Mutational analysis of an antibody Fv against a carboxypeptidase regulatory-like domain-containing protein

The target is a carboxypeptidase regulatory-like domain-containing protein from Planctomycetaceae, possibly represented here by a single domain. Its modelled binding site spans several β-strands and the neighbouring loops.

Target sequence: MKSLLFITSVFLGLNLSGCGSEATGPERVIVTGSVTFDGKPVSQGEIWFIPAAGREAPQAGAIIKEGQYRVENKGGVPIGACQVKITAERPQEEVKIVSDGGPEEIPTTQYLPPRFNEKTELTTDIQSGSDPVRKDFDLKS

Starting Fv: VH: QVQLQQWGAGLLKPSETLSLTCAVYGGSFSDYYWSWIRQPPGKGLEWIGEINDSGRTNYNPSLKSRVTMSVDTSKNQFSLKVSSVTAADTAVYFCARDSNGAYYMDVWGKGTTVTVSS VL: QSVLTQPPSASGTPGQRVSISCSGSSSLIRSQMVWWYQQLPGTAPKLLIFNNNKRPSGVPDRFSGSKSGTSASLAISGLRSEDEADYYCAALRLSTESLVFGTGTKVTVL

Predicted structure:
Amino acid sequence: MKSLLFITSVFLGLNLSGCGSEATGPERVIVTGSVTFDGKPVSQGEIWFIPAAGREAPQAGAIIKEGQYRVENKGGVPIGACQVKITAERPQEEVKIVSDGGPEEIPTTQYLPPRFNEKTELTTDIQSGSDPVRKDFDLKS
Amino acid sequence: QVQLQQWGAGLLKPSETLSLTCAVYGGSFSDYYWSWIRQPPGKGLEWIGEINDSGRTNYNPSLKSRVTMSVDTSKNQFSLKVSSVTAADTAVYFCARDSNGAYYMDVWGKGTTVTVSS
Amino acid sequence: QSVLTQPPSASGTPGQRVSISCSGSSSLIRSQMVWWYQQLPGTAPKLLIFNNNKRPSGVPDRFSGSKSGTSASLAISGLRSEDEADYYCAALRLSTESLVFGTGTKVTVL
């Protein structure tokens, strides 16, 4: 049996969090909703809620499937102002979705304009209250 | 300052179960996710999975059939088991803290070398 | 299976700028935040860059990250001998909520 114990090691710049409250970060809520582009559901894609500039909170996101999404991992989206990035993917050619965790993912093409993702103009403000919070995105070209 | 200390058996035979433990010192165990990452000799990093203090787990799909993680909150420890090991499981295994649950590992253990004999 | 691909190696002389690319599927790079880790020889990895371009406390500002649609990049300006290490990008595969590491780049200081 071998053990790698370094009791005297000091990690410079590490947090001293021993109170528990700093480790939780901001309050989170589950966010759900629909995503359409020019009236059609986004069949597959991703949505991300990214803290507005100056906020110290992690981003949160979910896949979009058949025009619907639910951000619930680790309690959801941190409360506060966010930028929103949305991507939508289509297969590069018609293929069947046959498995997960095994075979390679099928190649896709992103088709939403950059103002919804890389140069996003989308913003929202996530408030505490109902859980889940609903945010629908009706994107136009 | 938060420190992670890890230990476990370093030499295994094929088909045995790998078992490693990581203890958390100098910081909160609650409100974090705790990860295991491995690195075969001369190769890159592979995330194995993570667990929180309530015992919720999330495993790398390529390993999930053989991996079990657990926590002992009374000791501020979390553990990894990998069943049915082969030579492909030979690696340095690291425990790490997932800061704020955002998948960035800000505190790491020193690593434990596990060798599966041929 | 989605992979984050990095060049196997990069090199420079002291004072030069070295850049390391990280490319992957659209689902791993385009919509994701990217992290970078530094692993000095014989040590555990250390978080170097988070959220594409932000540095944790204690990381020198000569390390910078960027991302453009289909790839991410780590740049080391003012290269120093202590920067000789392996560097890994990472991203979240959202469909399985699993962390994916890049293939790794060995940086050599000549």

All binding outcomes are computed from predicted interface structures, and nothing is measured. Fv residues are marked HC (heavy chain) or LC (light chain) and numbered sequentially along each chain, not by an antibody scheme. Each variant is made from, and compared with, the template, meaning the best design so far.

In the starting model, HC Y33, E50, D98 and Y103 gather around target K74, while CDR-L1 and CDR-L3 cover the strand surface around target W48.

Variant 1. HC G26→A + LC R93→G alters two residues, in CDR-H1 and CDR-L3, that have no consistent contact with the target. The pair is predicted to be deleterious and is dropped. The model cannot place this variant on the target with confidence. Removing one glycine and adding another may disturb the loop conformations, but neither mutation is tested alone.

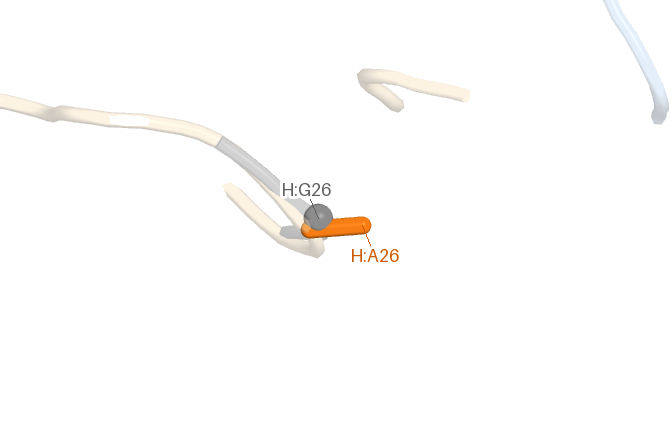
HC G26→A is overlaid on the template's pose, with the old side chain gray and the new one orange; target residues, blue in close-ups, are too distant to appear here. In every panel, a dashed line is a polar contact in that particular model; the description keeps to bonds found in a majority of the models.

Variant 2. LC S27→D replaces a CDR-L1 serine that grazes target E46 and E105. The variant ranks higher and becomes the template. The aspartate keeps only a faint contact with target E46. As the pose shifts, LC E97 gains a hydrogen bond to target N73, and LC R30 loses its salt bridge to target E89. A carboxylate beside a glutamate offers no obvious attraction, so the benefit may be indirect.

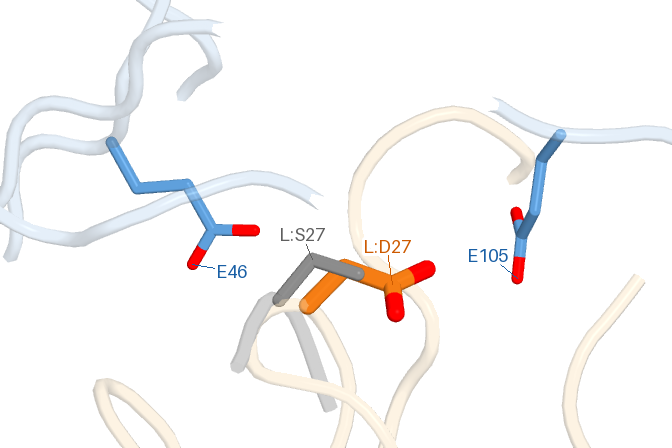
LC S27→D is shown with target E46 and E105.

Variant 3. HC D98→E adds a methylene to the CDR-H3 acid that forms a salt bridge with target K74. This is predicted to strengthen binding and is carried forward. The glutamate retains the bridge in a shifted pose, where LC R30 again pairs with target E89 and HC G101 loses its backbone hydrogen bond to target K74. The longer reach may let the Fv hold the lysine while settling better elsewhere.

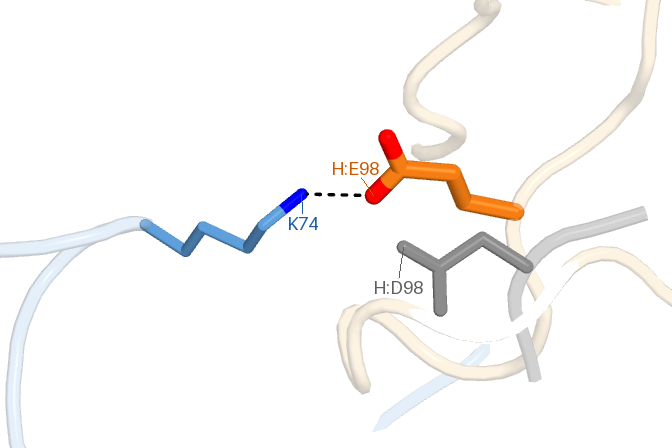
HC D98→E is shown with target K74.

Variant 4. HC Y103→N exchanges a CDR-H3 tyrosine lying against target K74 for a small amide. By the model, the variant is less likely to bind, and the tyrosine stays. Asparagine scarcely reaches the lysine, suggesting that the ring is valuable as a surface for the lysine's aliphatic stem.

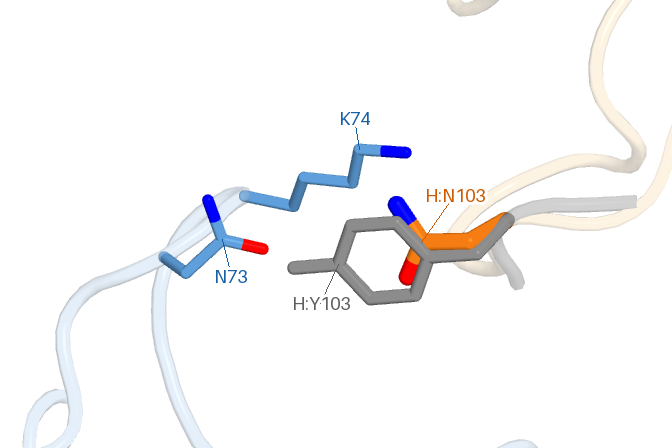
HC Y103→N is shown with target N73 and K74.

Variant 5. HC S30→T adds a methyl group to a CDR-H1 residue with no persistent target contact. The mutation is predicted to be neutral, leaving the template unchanged. Threonine does not engage the target either, which probably explains the result.

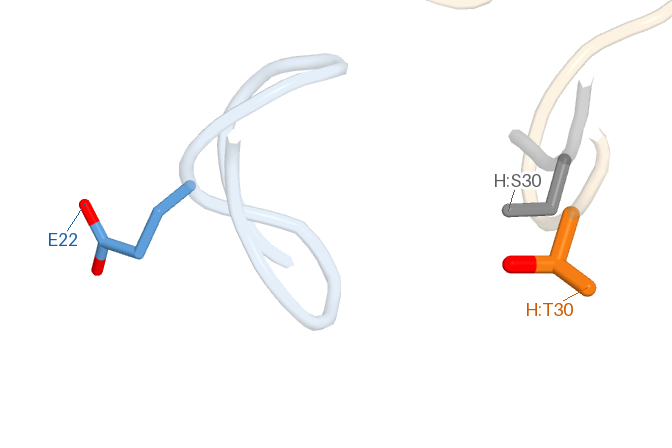
HC S30→T is shown with target E22.

Variant 6. HC N100→E places an acid in CDR-H3, where asparagine lightly brushes target G25, P26, R28, E56 and P58. The variant ranks about level with the template and is not adopted. The glutamate rests against target G25 and hydrogen-bonds to its backbone. That bond may only repay the cost of displacing water from the carboxylate.

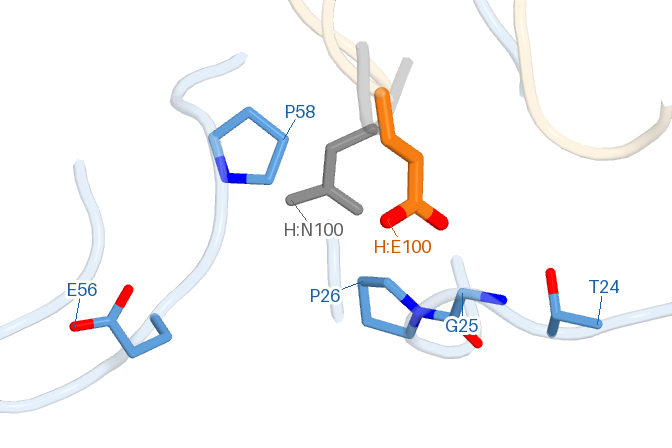
HC N100→E is shown with target T24, G25, P26, E56 and P58.

Variant 7. LC L94→M changes the CDR-L3 leucine seated on target E46, W48, G61 and A62. The exchange is predicted to be harmless but of no benefit, so leucine remains. Methionine covers much the same patch, trading target E46 for I63, while the bridge from LC R30 to target E89 is lost. Either aliphatic side chain appears adequate here.

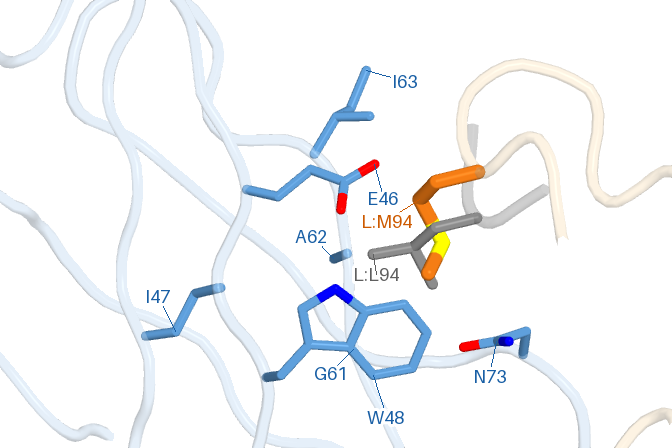
LC L94→M is shown with target E46, I47, W48, G61, A62, I63 and N73.

Variant 8. HC E98→G removes the CDR-H3 side chain that pairs with target K74. The mutation is predicted to weaken binding, and the template keeps its glutamate. Glycine makes no lasting target contact, and the pose moves, giving HC A102 a backbone hydrogen bond to target K74. This seems a poor substitute for the charge pair, although added loop flexibility could also contribute.

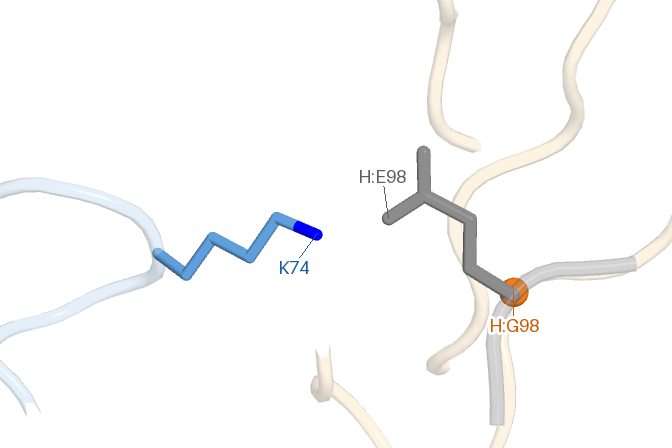
HC E98→G is shown with target K74.

Variant 9. LC S26→Y + LC M33→Q alters CDR-L1, where the serine just reaches target E89 and the methionine lies against target Q59. Predicted binding is essentially unchanged, and neither mutation is kept. Tyrosine makes fuller contact with target E89, and glutamine preserves the packing on target Q59. Both positions may be tolerant, or opposing effects may cancel.

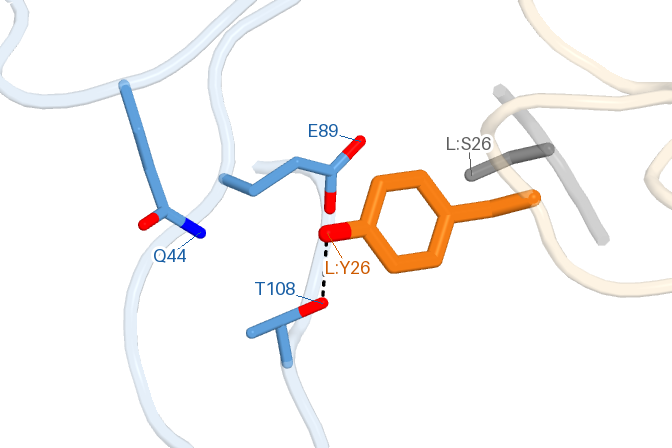
LC S26→Y is shown with target Q44, E89 and T108.

Variant 10. HC S30→R puts a long, basic side chain in place of the CDR-H1 serine that lacks a regular target partner. The ranking stays about the same, as does the template. Arginine reaches target G20, lying against it and hydrogen-bonding to its backbone. Such a peripheral contact may gain no more than it costs to immobilise a flexible side chain.

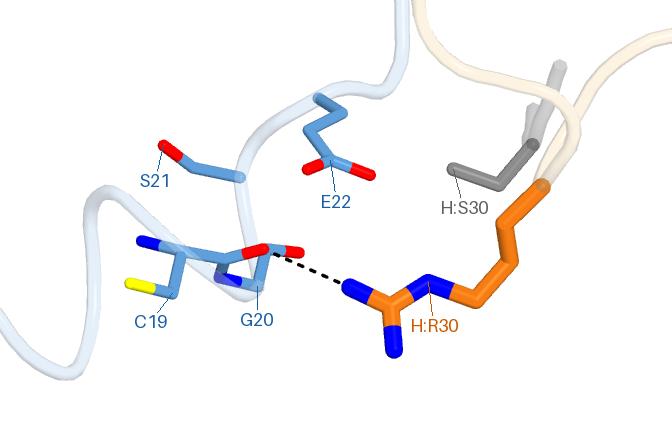
HC S30→R is shown with target C19, G20, S21 and E22.

Variant 11. LC S31→F substitutes an aromatic ring for the CDR-L1 serine that touches target W48. This variant ranks far higher and is the new template. Phenylalanine packs against target W48, K85, T87, N117 and E118 and forms a backbone hydrogen bond to target Q59. The ring probably fills space that serine leaves open, burying enough surface to outweigh the loss of the bridge between LC R30 and target E89.

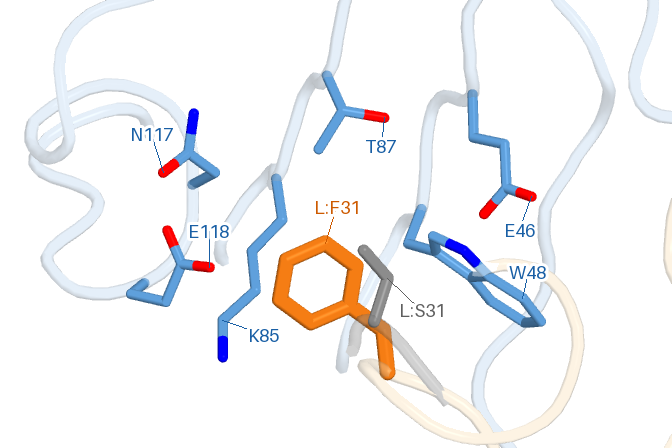
LC S31→F is shown with target E46, W48, K85, T87, N117 and E118.

Variant 12. HC N100→M + HC A102→D changes two loosely engaged CDR-H3 residues. The asparagine skims target T24, G25, P26, R28 and P58, and the alanine skims target P58 and K74. Together the mutations are predicted to be neutral, and the template stands. In a shifted pose, methionine lies along target A23, T24 and G25, while aspartate rests on target P58 and makes a backbone hydrogen bond to target K74. LC R30 gains packing with target T87 and a salt bridge to target E89. These added contacts leave the flat result unexplained.

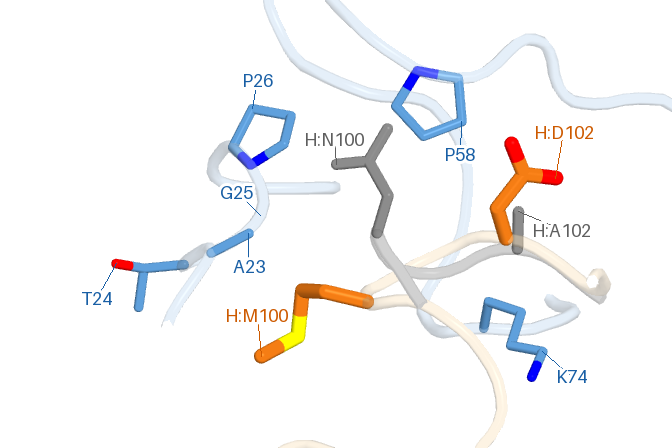
HC N100→M + HC A102→D is shown with target A23, T24, G25, P26, P58 and K74.

Variant 13. HC D31→G + HC A102→D replaces a CDR-H1 aspartate that has a backbone hydrogen bond to target T24, along with the alanine that skims target P58 and K74. The combination is predicted to be beneficial, and both mutations enter the template. Glycine only grazes target T24, while HC D102 again contacts target P58 and forms a backbone hydrogen bond to target K74. HC N100 gains a backbone-to-backbone hydrogen bond with target A23 and packing with target P58, and LC R30 settles on target T87. The glycine may let the heavy-chain loops seat better, but no variant isolates either mutation.

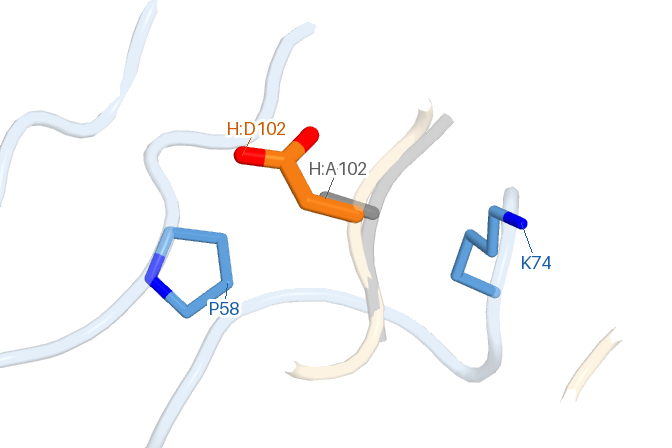
HC A102→D is shown with target P58 and K74.

Variant 14. HC S28→V introduces a branched, nonpolar side chain at a CDR-H1 position without stable target contact. The model finds the variant about as likely to bind as the template, which is retained. Valine likewise finds no partner, so the position probably lies outside the working interface.

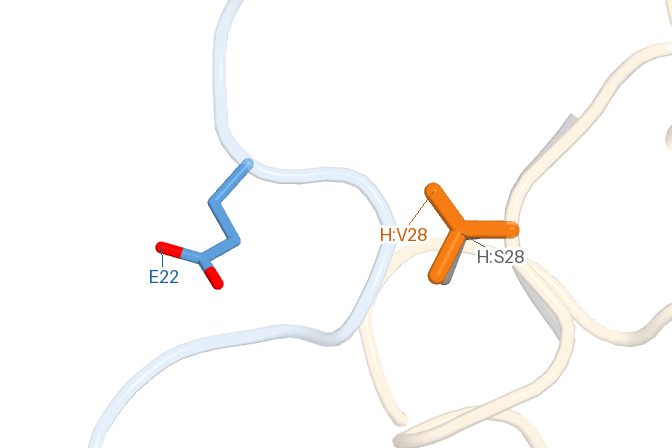
HC S28→V is shown with target E22.

Variant 15. LC Q32→M replaces the CDR-L1 glutamine that leans on target W48. The mutation is predicted to be harmful and is not carried forward. Methionine still contacts the tryptophan, but LC R30 loses its packing with target T87, as does LC F31 with target E118. The glutamine's amide may therefore help position the neighbouring residues.

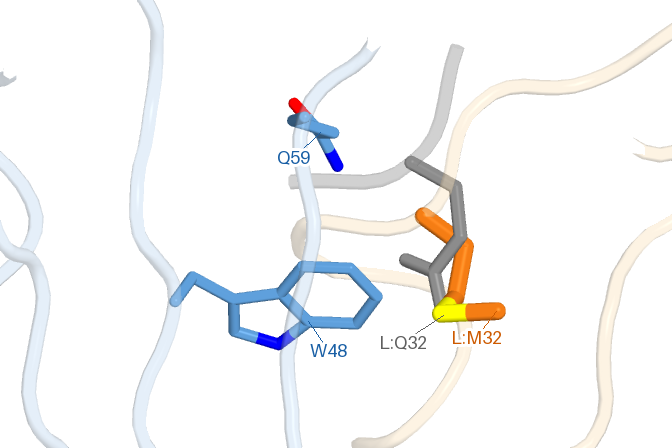
LC Q32→M is shown with target W48 and Q59.

The best design overall is variant 13, which carries HC D31→G + HC D98→E + HC A102→D + LC S27→D + LC S31→F. It ranks far higher than the starting Fv, and its interface is predicted with confidence.

Final Fv: VH: QVQLQQWGAGLLKPSETLSLTCAVYGGSFSGYYWSWIRQPPGKGLEWIGEINDSGRTNYNPSLKSRVTMSVDTSKNQFSLKVSSVTAADTAVYFCARESNGDYYMDVWGKGTTVTVSS VL: QSVLTQPPSASGTPGQRVSISCSGSSDLIRFQMVWWYQQLPGTAPKLLIFNNNKRPSGVPDRFSGSKSGTSASLAISGLRSEDEADYYCAALRLSTESLVFGTGTKVTVL

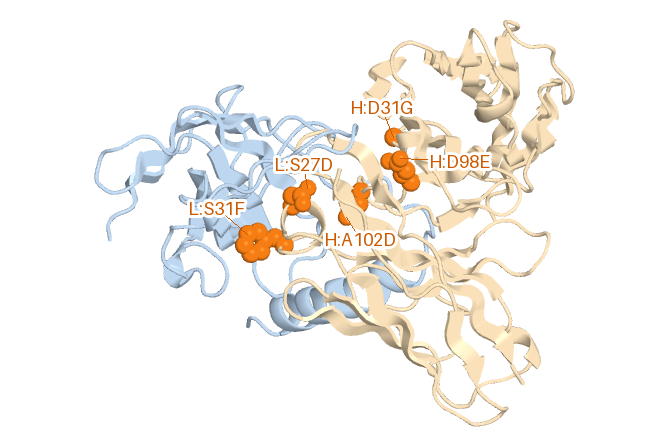
The final complex is shown with the target pale blue, the Fv pale orange and the side chains that differ from the start as orange spheres.

The predictions favor a binder that engages two parts of this target. Around target W48, the largest gain comes from an aromatic ring at LC 31, accompanied by glutamine at LC 32 and either leucine or methionine at LC 94. Around target K74, they favor an acid at HC 98, with glutamate ahead of aspartate, and a tyrosine at HC 103. HC Y33 and E50 also contact this lysine but are never varied. Aspartate at LC 27 is predicted to help, as is glycine at HC 31 combined with aspartate at HC 102.

The predictions disfavor removing the HC 98 acid, shrinking HC Y103 to asparagine, placing methionine at LC 32, and the pair HC G26→A + LC R93→G. Extra side-chain contacts from HC 30 or HC 100 to the target's N-terminal loop bring no predicted gain in the variants tested.